Scientist: How does a nanobody grip a surface that mixes exposed backbone carbonyls, polar side chains and hydrophobic patches? Each polar group it buries gives up water and needs a new partner. The target here is a response regulator transcription factor from Salinibacterium, possibly just one domain.

Target sequence: MRLGPTVLLLRRQQDVAADTDALLDAGLTRRQADVLIALARTGGSNNELARELGMSESTVKKHLEGVFRVLQVTSRAAAVLQLRELTG

Starting nanobody: QVQLQESGGGLVQPGGSLRLSCAASGSALSIYNVGWYRQPPGKQREWVATIFRNGKLNYADSVKGRFAISRDNAKNTVYLQMNDLKPEDTAVYYCNAVEGDVQSWGQGTQVTVSS

Backbone model:
Amino acid sequence: MRLGPTVLLLRRQQDVAADTDALLDAGLTRRQADVLIALARTGGSNNELARELGMSESTVKKHLEGVFRVLQVTSRAAAVLQLRELTG
Amino acid sequence: QVQLQESGGGLVQPGGSLRLSCAASGSALSIYNVGWYRQPPGKQREWVATIFRNGKLNYADSVKGRFAISRDNAKNTVYLQMNDLKPEDTAVYYCNAVEGDVQSWGQGTQVTVSS
């Protein structure tokens, strides 16, 4: 690897921050963006996302409903694709 | 609350073009994500294209390269330019505006592509 562990970590943090900014600019709340980014990274179930993000499963479901509405999509897969379009 | 009115539909031959308009009143469209949807005869409504409030665009695969969505904030209107129209593009076209928890739909405009 041409880059050390600290530089790689900083690049991952910068990528997440840039993705978050793009999603906020598109009309998502911060928590909706957090849920979508985690979904895109892990493909996790609502339960798995809830544990990762420190929220209840019902809260994850509500955030995903908002994500689908704001991004004008009807599925988790489509939401992830929309993330790529908004951040690309 | 934003009110939406679509126009520009009609009958066109295959290979032809139409421009749909979604004119808004009651609020500025610039704060909304605006999408075009269509409902083919006897089928479920399907997403076509979105222009996000930050200016980013996205299209369904079936229309990429043929359709173009745009926004004119001065006229408070979003357009869908539809080129190289095919019979499968026949549908009622609806616009939709989303801000936060709020969605607004227009009444729809009929597009028919037939010989």

Colleague: It needs both a close fit and well-placed hydrogen bonds. All the structures are computed, and each effect on binding is a model's judgment of the interface rather than a measurement. Numbering is sequential along each chain, not an antibody scheme.

Scientist: The first mutant combines G35D, R53Y, K56R and N58F. Originally, G35's backbone hydrogen-bonds to target Q72 and R53 to the backbone of target L24 and D25. K56 rests on target L86, and N58 bonds to target Q82. What happens?

Colleague: Predicted affinity falls sharply, and the model cannot place the nanobody reliably. Losing hydrogen-bonding side chains at 53 and 58 could contribute, but the four mutations can't be separated.

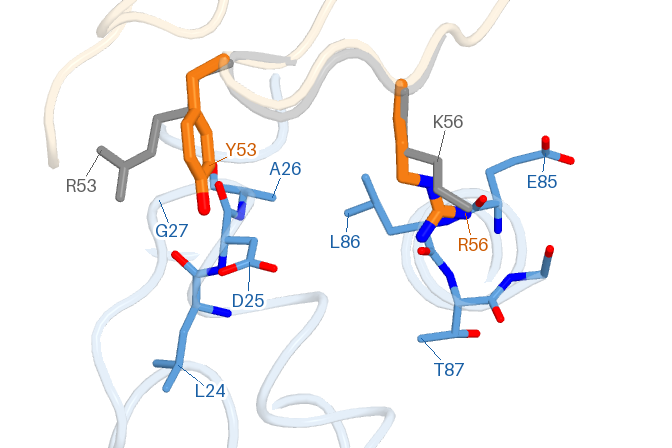
R53Y and K56R overlaid on the baseline pose near target L24, D25 and L86, with old side chains gray, new ones orange and target residues blue. Throughout, dashed lines are the polar contacts of just the one model drawn; some don't hold up in repeat predictions, and the text doesn't count them.

Scientist: What about F52W with R53V? In CDR2, F52 lies against target L71, Q82 and L86, while R53 reaches the backbone of target L24 and D25.

Colleague: That pair badly underperforms in silico, with no dependable binding geometry. Tryptophan may be too bulky, and valine's side chain cannot replace arginine's hydrogen bonds.

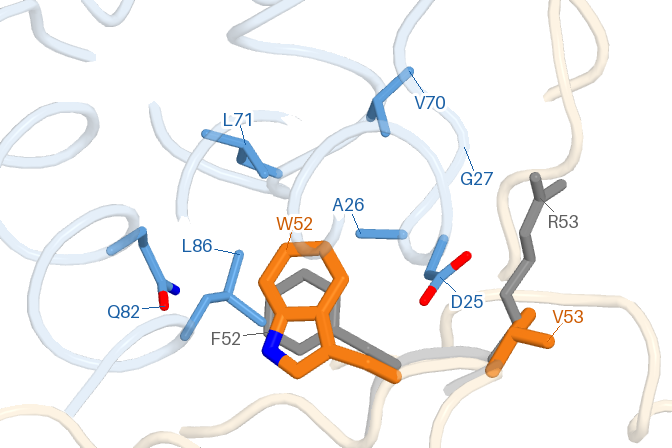
F52W and R53V beside target D25, L71, Q82 and L86.

Scientist: And T50M with V98A? T50 hydrogen-bonds to target Q72, and V98 in CDR3 sits against target R69 and V70.

Colleague: Predicted affinity drops steeply, and the placement is uncertain. The pair removes a hydroxyl and trims a nonpolar contact, which may be too much for this baseline.

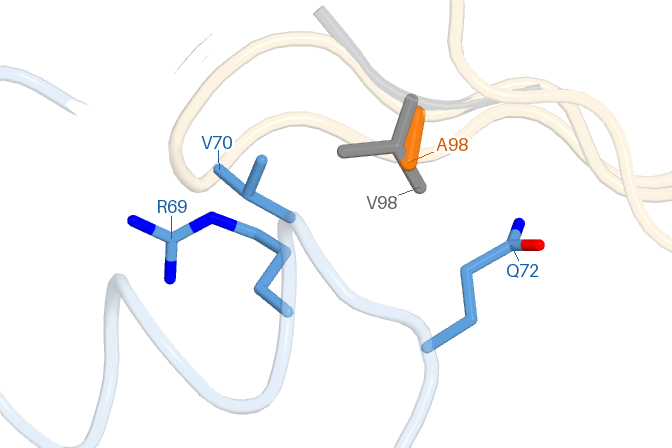
V98A overlaid on the baseline pose near target R69, V70 and Q72.

Scientist: Suppose F52N joins R53Y, replacing the ring on the target's leucines and the arginine on its backbone?

Colleague: The mutant fares far worse in silico and has no convincing pose. Asparagine is probably too small and polar to cover the leucines, and tyrosine lacks arginine's multiple hydrogen-bond donors.

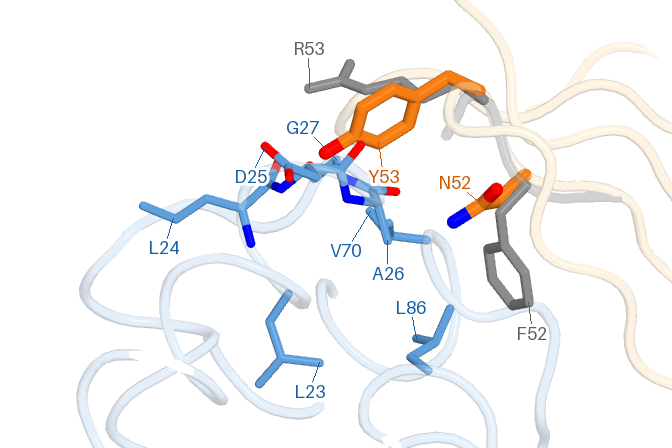
F52N and R53Y overlaid on the baseline pose near target L24, D25 and L86.

Scientist: How about N33F and F52S? N33 in CDR1 bonds to the backbone of target A26 and V70, and F52 covers target L71 and L86.

Colleague: There is a large fall in predicted affinity, with no clear docking. An aromatic ring on this face may not be enough: at 33 it cannot hydrogen-bond, and serine at 52 would leave the leucines uncovered.

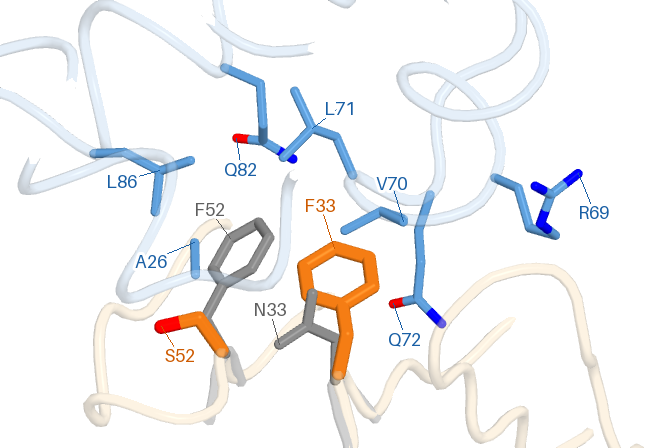
N33F and F52S overlaid on the baseline pose near target A26, V70, L71 and L86.

Scientist: What does F52N do alongside N54F? F52 has its leucine contacts, and N54 leans on target D25.

Colleague: This swap underperforms heavily in silico, leaving the orientation unresolved. A ring at 54, beside an aspartate, apparently cannot stand in for one at 52.

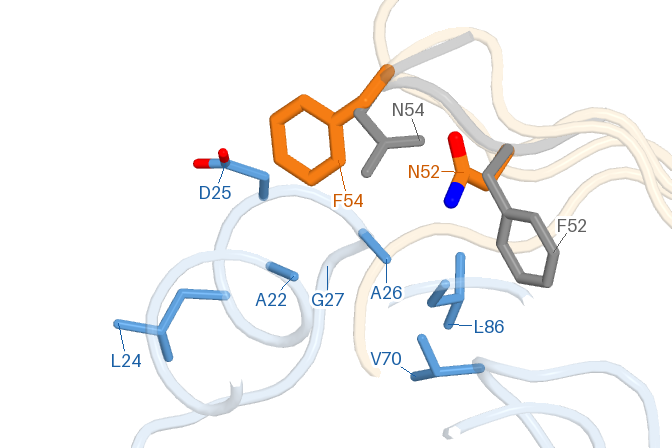
F52N and N54F overlaid on the baseline pose near target D25, A26 and L86.

Scientist: In CDR3, take D101E and V102E. D101 forms a salt bridge with target R69, and V102 has no lasting contact.

Colleague: Predicted affinity rises, so both mutations enter the baseline. Yet E101 only grazes target R69, and E102 makes no persistent contact. The contacts don't explain the gain.

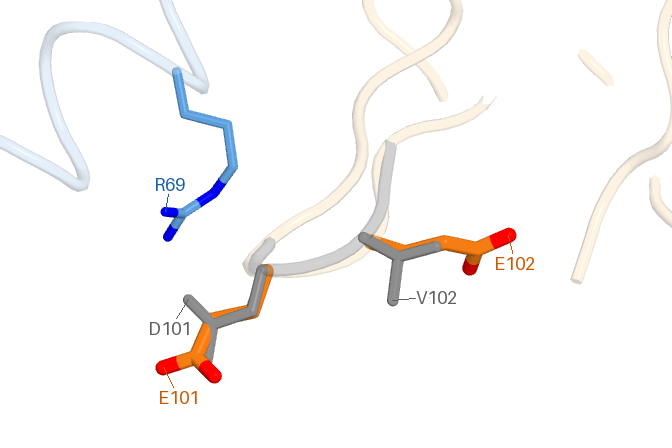
D101E and V102E with target R69.

Scientist: From there, what about G35Q and V98E? In the starting structure, G35's backbone bonds to target Q72, and V98 touches target R69 and V70.

Colleague: The mutant underperforms by a wide margin in silico, with no trustworthy pose. Position 35 may lack room for a side chain. Glutamate might suit the target's arginine, but could pay a desolvation cost against V70.

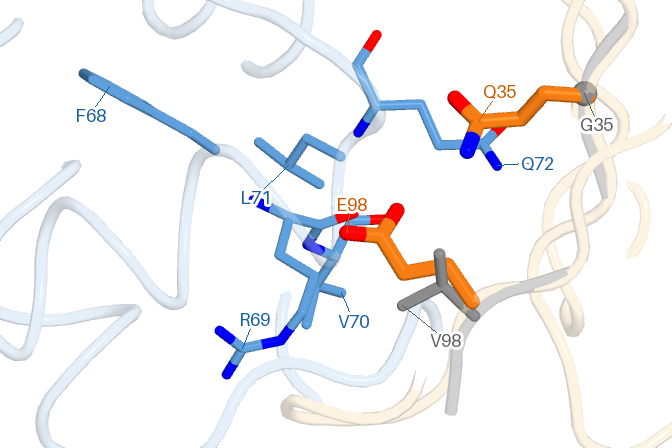
V98E and G35Q overlaid on the baseline pose near target R69, V70 and Q72.

Scientist: And G35R, F52V, R53I and G100S together? The glycines started with backbone bonds to target Q72 and R69, respectively. F52 covers the target's leucines, and R53 bonds to its backbone.

Colleague: Predicted affinity plunges, and no placement is reliable. Crowding at 35, less packing at 52, lost donors at 53 or a stiffer CDR3 could each be responsible.

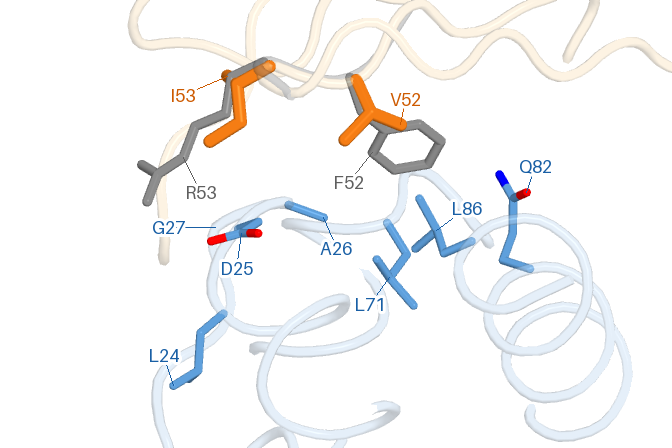
F52V and R53I overlaid on the baseline pose near target L24, D25, L71 and L86.

Scientist: What about T50M, F52Y, N58R and E99V? T50 bonds to target Q72, F52 lies on target L71, Q82 and L86, and N58 bonds to target Q82. E99 has no consistent partner.

Colleague: This mutant outperforms the baseline in silico and replaces it. Y52 keeps the leucine contacts, adds target A26 and hydrogen-bonds to target Q82. R58 bonds to the backbone of target L71 and Q72, M50 lies against Q72, and V99 meets target G27.

The nanobody's W47 gains a bond to target Q72, and K56 one to the backbone of target E85. G35 loses its bond, and R53 and N54 lose some packing. Tyrosine's hydroxyl and arginine's reach plausibly help, though neither is isolated. Methionine at 50, part of an earlier loss, is evidently acceptable in this company.

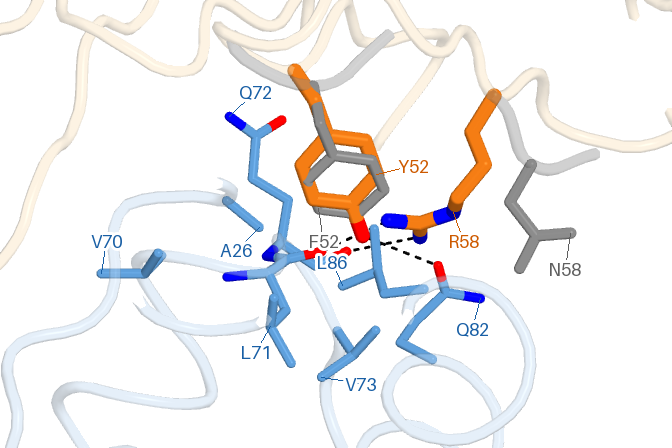
F52Y and N58R among target A26, L71, Q72, Q82 and L86.

Scientist: Then V34Y, V99Q, G100Q and E101S? V34 skims target Q72, and V99 touches target G27. G100's backbone now bonds to target G27 and Q32, while E101 brushes target residues including K62 and R69.

Colleague: Predicted affinity falls a long way. Q100 bonds to target G27 and Q32 and touches T29, but Y34 and Q99 have no stable contacts, and S101 only grazes target R69. Although Y37 gains a bond to target Q72, W47 loses its hold there, and V98 leaves target V70. The new contacts may come at the expense of overall fit.

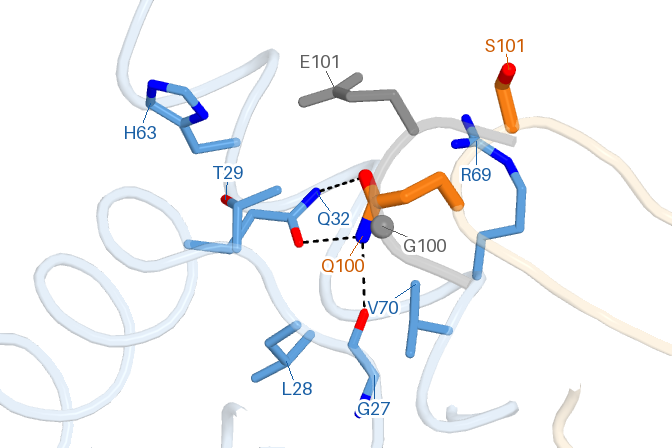
G100Q and E101S near target G27, T29, Q32 and R69.

Scientist: How do M50L and G100E fare? M50 rests on target Q72, and G100 bonds through its backbone to target G27 and Q32.

Colleague: They underperform severely in silico. L50 still touches target Q72. E100 keeps the bond to target G27 and reaches T29 and R69, but loses Q32. Again Y37 gains a bond to target Q72 while W47 loses contact. Branching at 50 or a side chain at 100 may shift the fit.

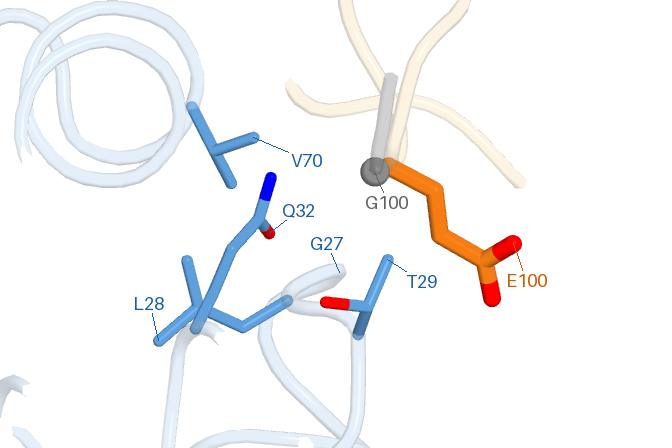
G100E near target G27, T29 and Q32.

Scientist: And R58M with E101H? R58 bonds to the backbone of target L71 and Q72, whereas E101 has only glancing contacts, including target K62 and R69.

Colleague: Predicted affinity is much lower, and the pose becomes uncertain. Methionine cannot donate arginine's hydrogen bonds, and histidine removes a negative charge near basic target residues. Either could matter.

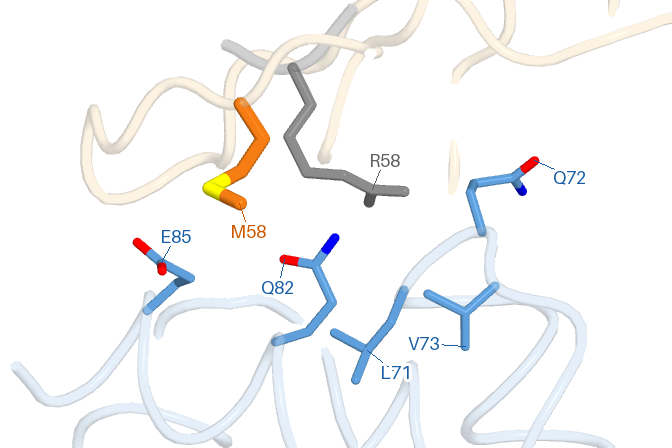
R58M beside target L71, Q72 and Q82.

Scientist: Consider N33M, M50E, K56E and V99M. N33 bonds to the backbone of target A26 and V70, and K56 to that of target E85. M50 touches target Q72, and V99 target G27.

Colleague: The combination falls far behind in silico, without a settled placement. M33 would give up asparagine's bonds, E50 might bury a charge, and E56 could repel target E85.

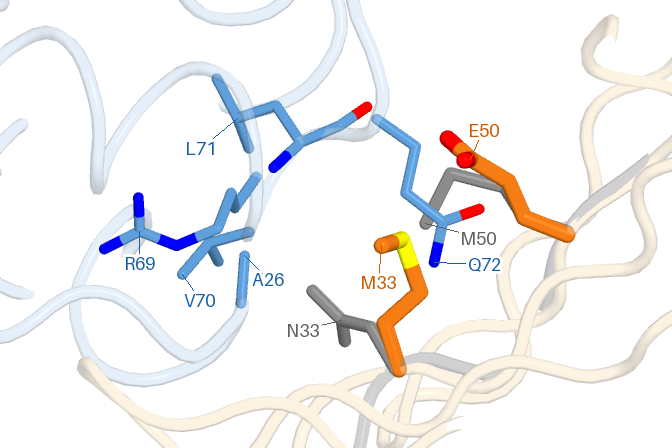
N33M and M50E overlaid on the baseline pose near target A26, V70 and Q72.

Scientist: What about K56Y and Q103Y? K56 has that bond to target E85, and Q103 lies against target R69.

Colleague: Predicted affinity is essentially unchanged, so the baseline stays. Y56 only skims target E85 and L86, Y103 still touches target R69, and E101 gains a salt bridge with target K62. Both positions may be tolerant, or small gains and losses may cancel.

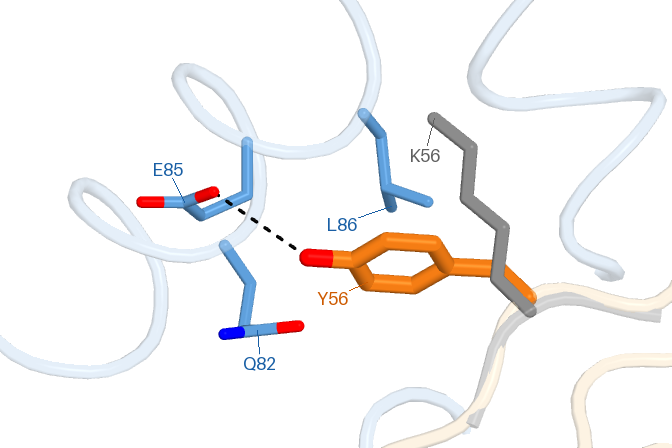
K56Y near target Q82, E85 and L86.

Scientist: And I31H with V98A? I31 in CDR1 has no regular target contact, and V98 sits on target R69 and V70.

Colleague: Predicted affinity rises, and both mutations are carried into the baseline. H31 stays clear of the target, while A98 keeps target R69 but gives up V70, so the contacts offer no clear explanation. M50 and A98, which underperformed together in the starting design, now coexist, suggesting that their effects depend on the surrounding residues.

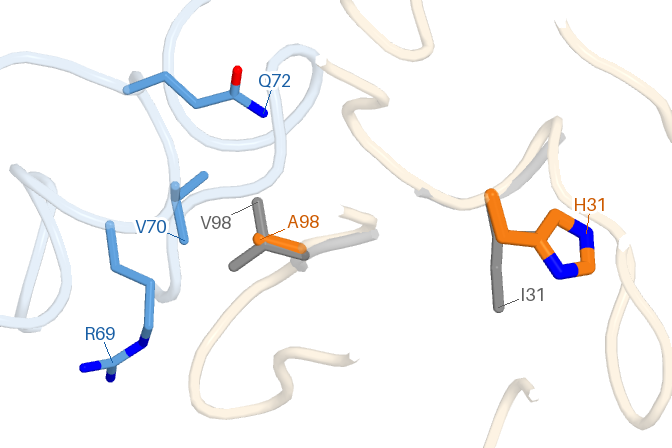
V98A and I31H with target R69, V70 and Q72.

Scientist: What happens with R58S and E101D? R58 bonds to target Q82 and the backbone of target L71 and Q72. E101 lightly contacts target K62, R69 and others.

Colleague: The mutant underperforms greatly in silico, with no credible docking. Serine probably cannot span arginine's distance. Position 101 keeps its charge this time, which points toward 58, though aspartate's shorter reach may also count.

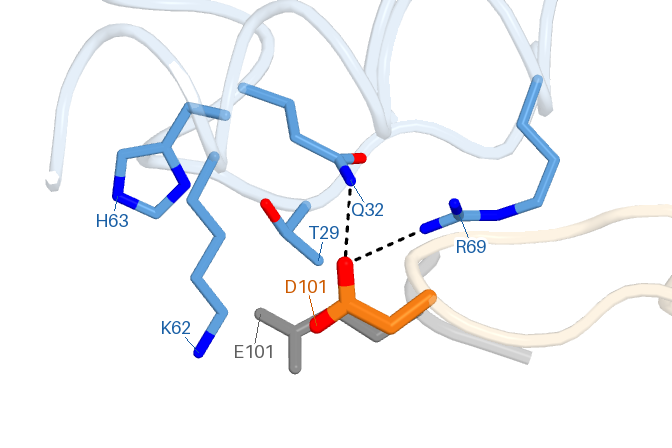
E101D near target T29, Q32, K62 and R69.

Scientist: And V34L, G35L, Y52K and N96S? V34, G35 and N96 only brush target Q72. Y52 covers target A26, L71 and L86 and bonds to Q82.

Colleague: Predicted affinity falls drastically, and the model finds no firm pose. Lysine would put a charge on a hydrophobic patch, and leucine at 35 may crowd the interface, though neither is tested alone.

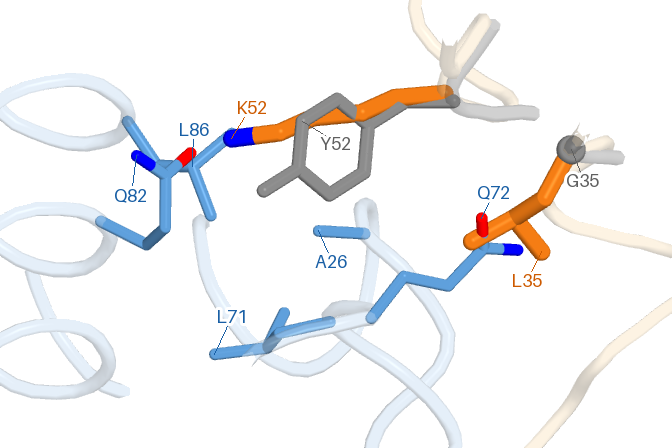
Y52K and G35L overlaid on the baseline pose near target L71, Q72, Q82 and L86.

Scientist: Which design comes out best overall?

Colleague: The baseline carrying I31H, T50M, F52Y, N58R, V98A, E99V, D101E and V102E. It far outperforms the start in silico, and its interface is predicted with confidence.

Final nanobody: QVQLQESGGGLVQPGGSLRLSCAASGSALSHYNVGWYRQPPGKQREWVAMIYRNGKLRYADSVKGRFAISRDNAKNTVYLQMNDLKPEDTAVYYCNAAVGEEQSWGQGTQVTVSS

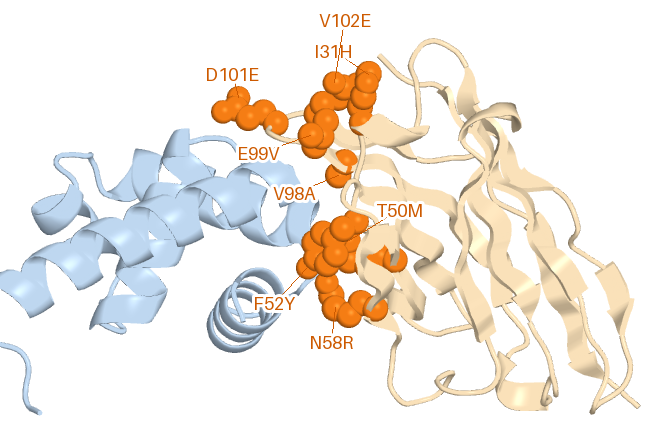
The final complex, with the target pale blue, the nanobody pale orange and side chains that differ from the start as orange spheres.

Scientist: So what does this target want from a binder?

Colleague: The predictions favor hydrogen-bond donors aimed at its backbone: N33 for target A26 and V70, R53 for target L24 and D25, and R58 for target L71 and Q72. They favor tyrosine at 52, covering the target's leucines while bonding to its Q82, and Y37, W47 and M50 around target Q72. In CDR3, they favor compact A98, V99 and G100 against target R69, G27 and Q32, followed by glutamates whose role is unexplained. Positions 56 and 103 appear more forgiving.

They argue against adding side chains at 35 or 100, removing the donors at 33, 53 or 58, and putting small, charged or oversized residues at 52. Every mutant changes several positions, so these preferences are inferred from combinations.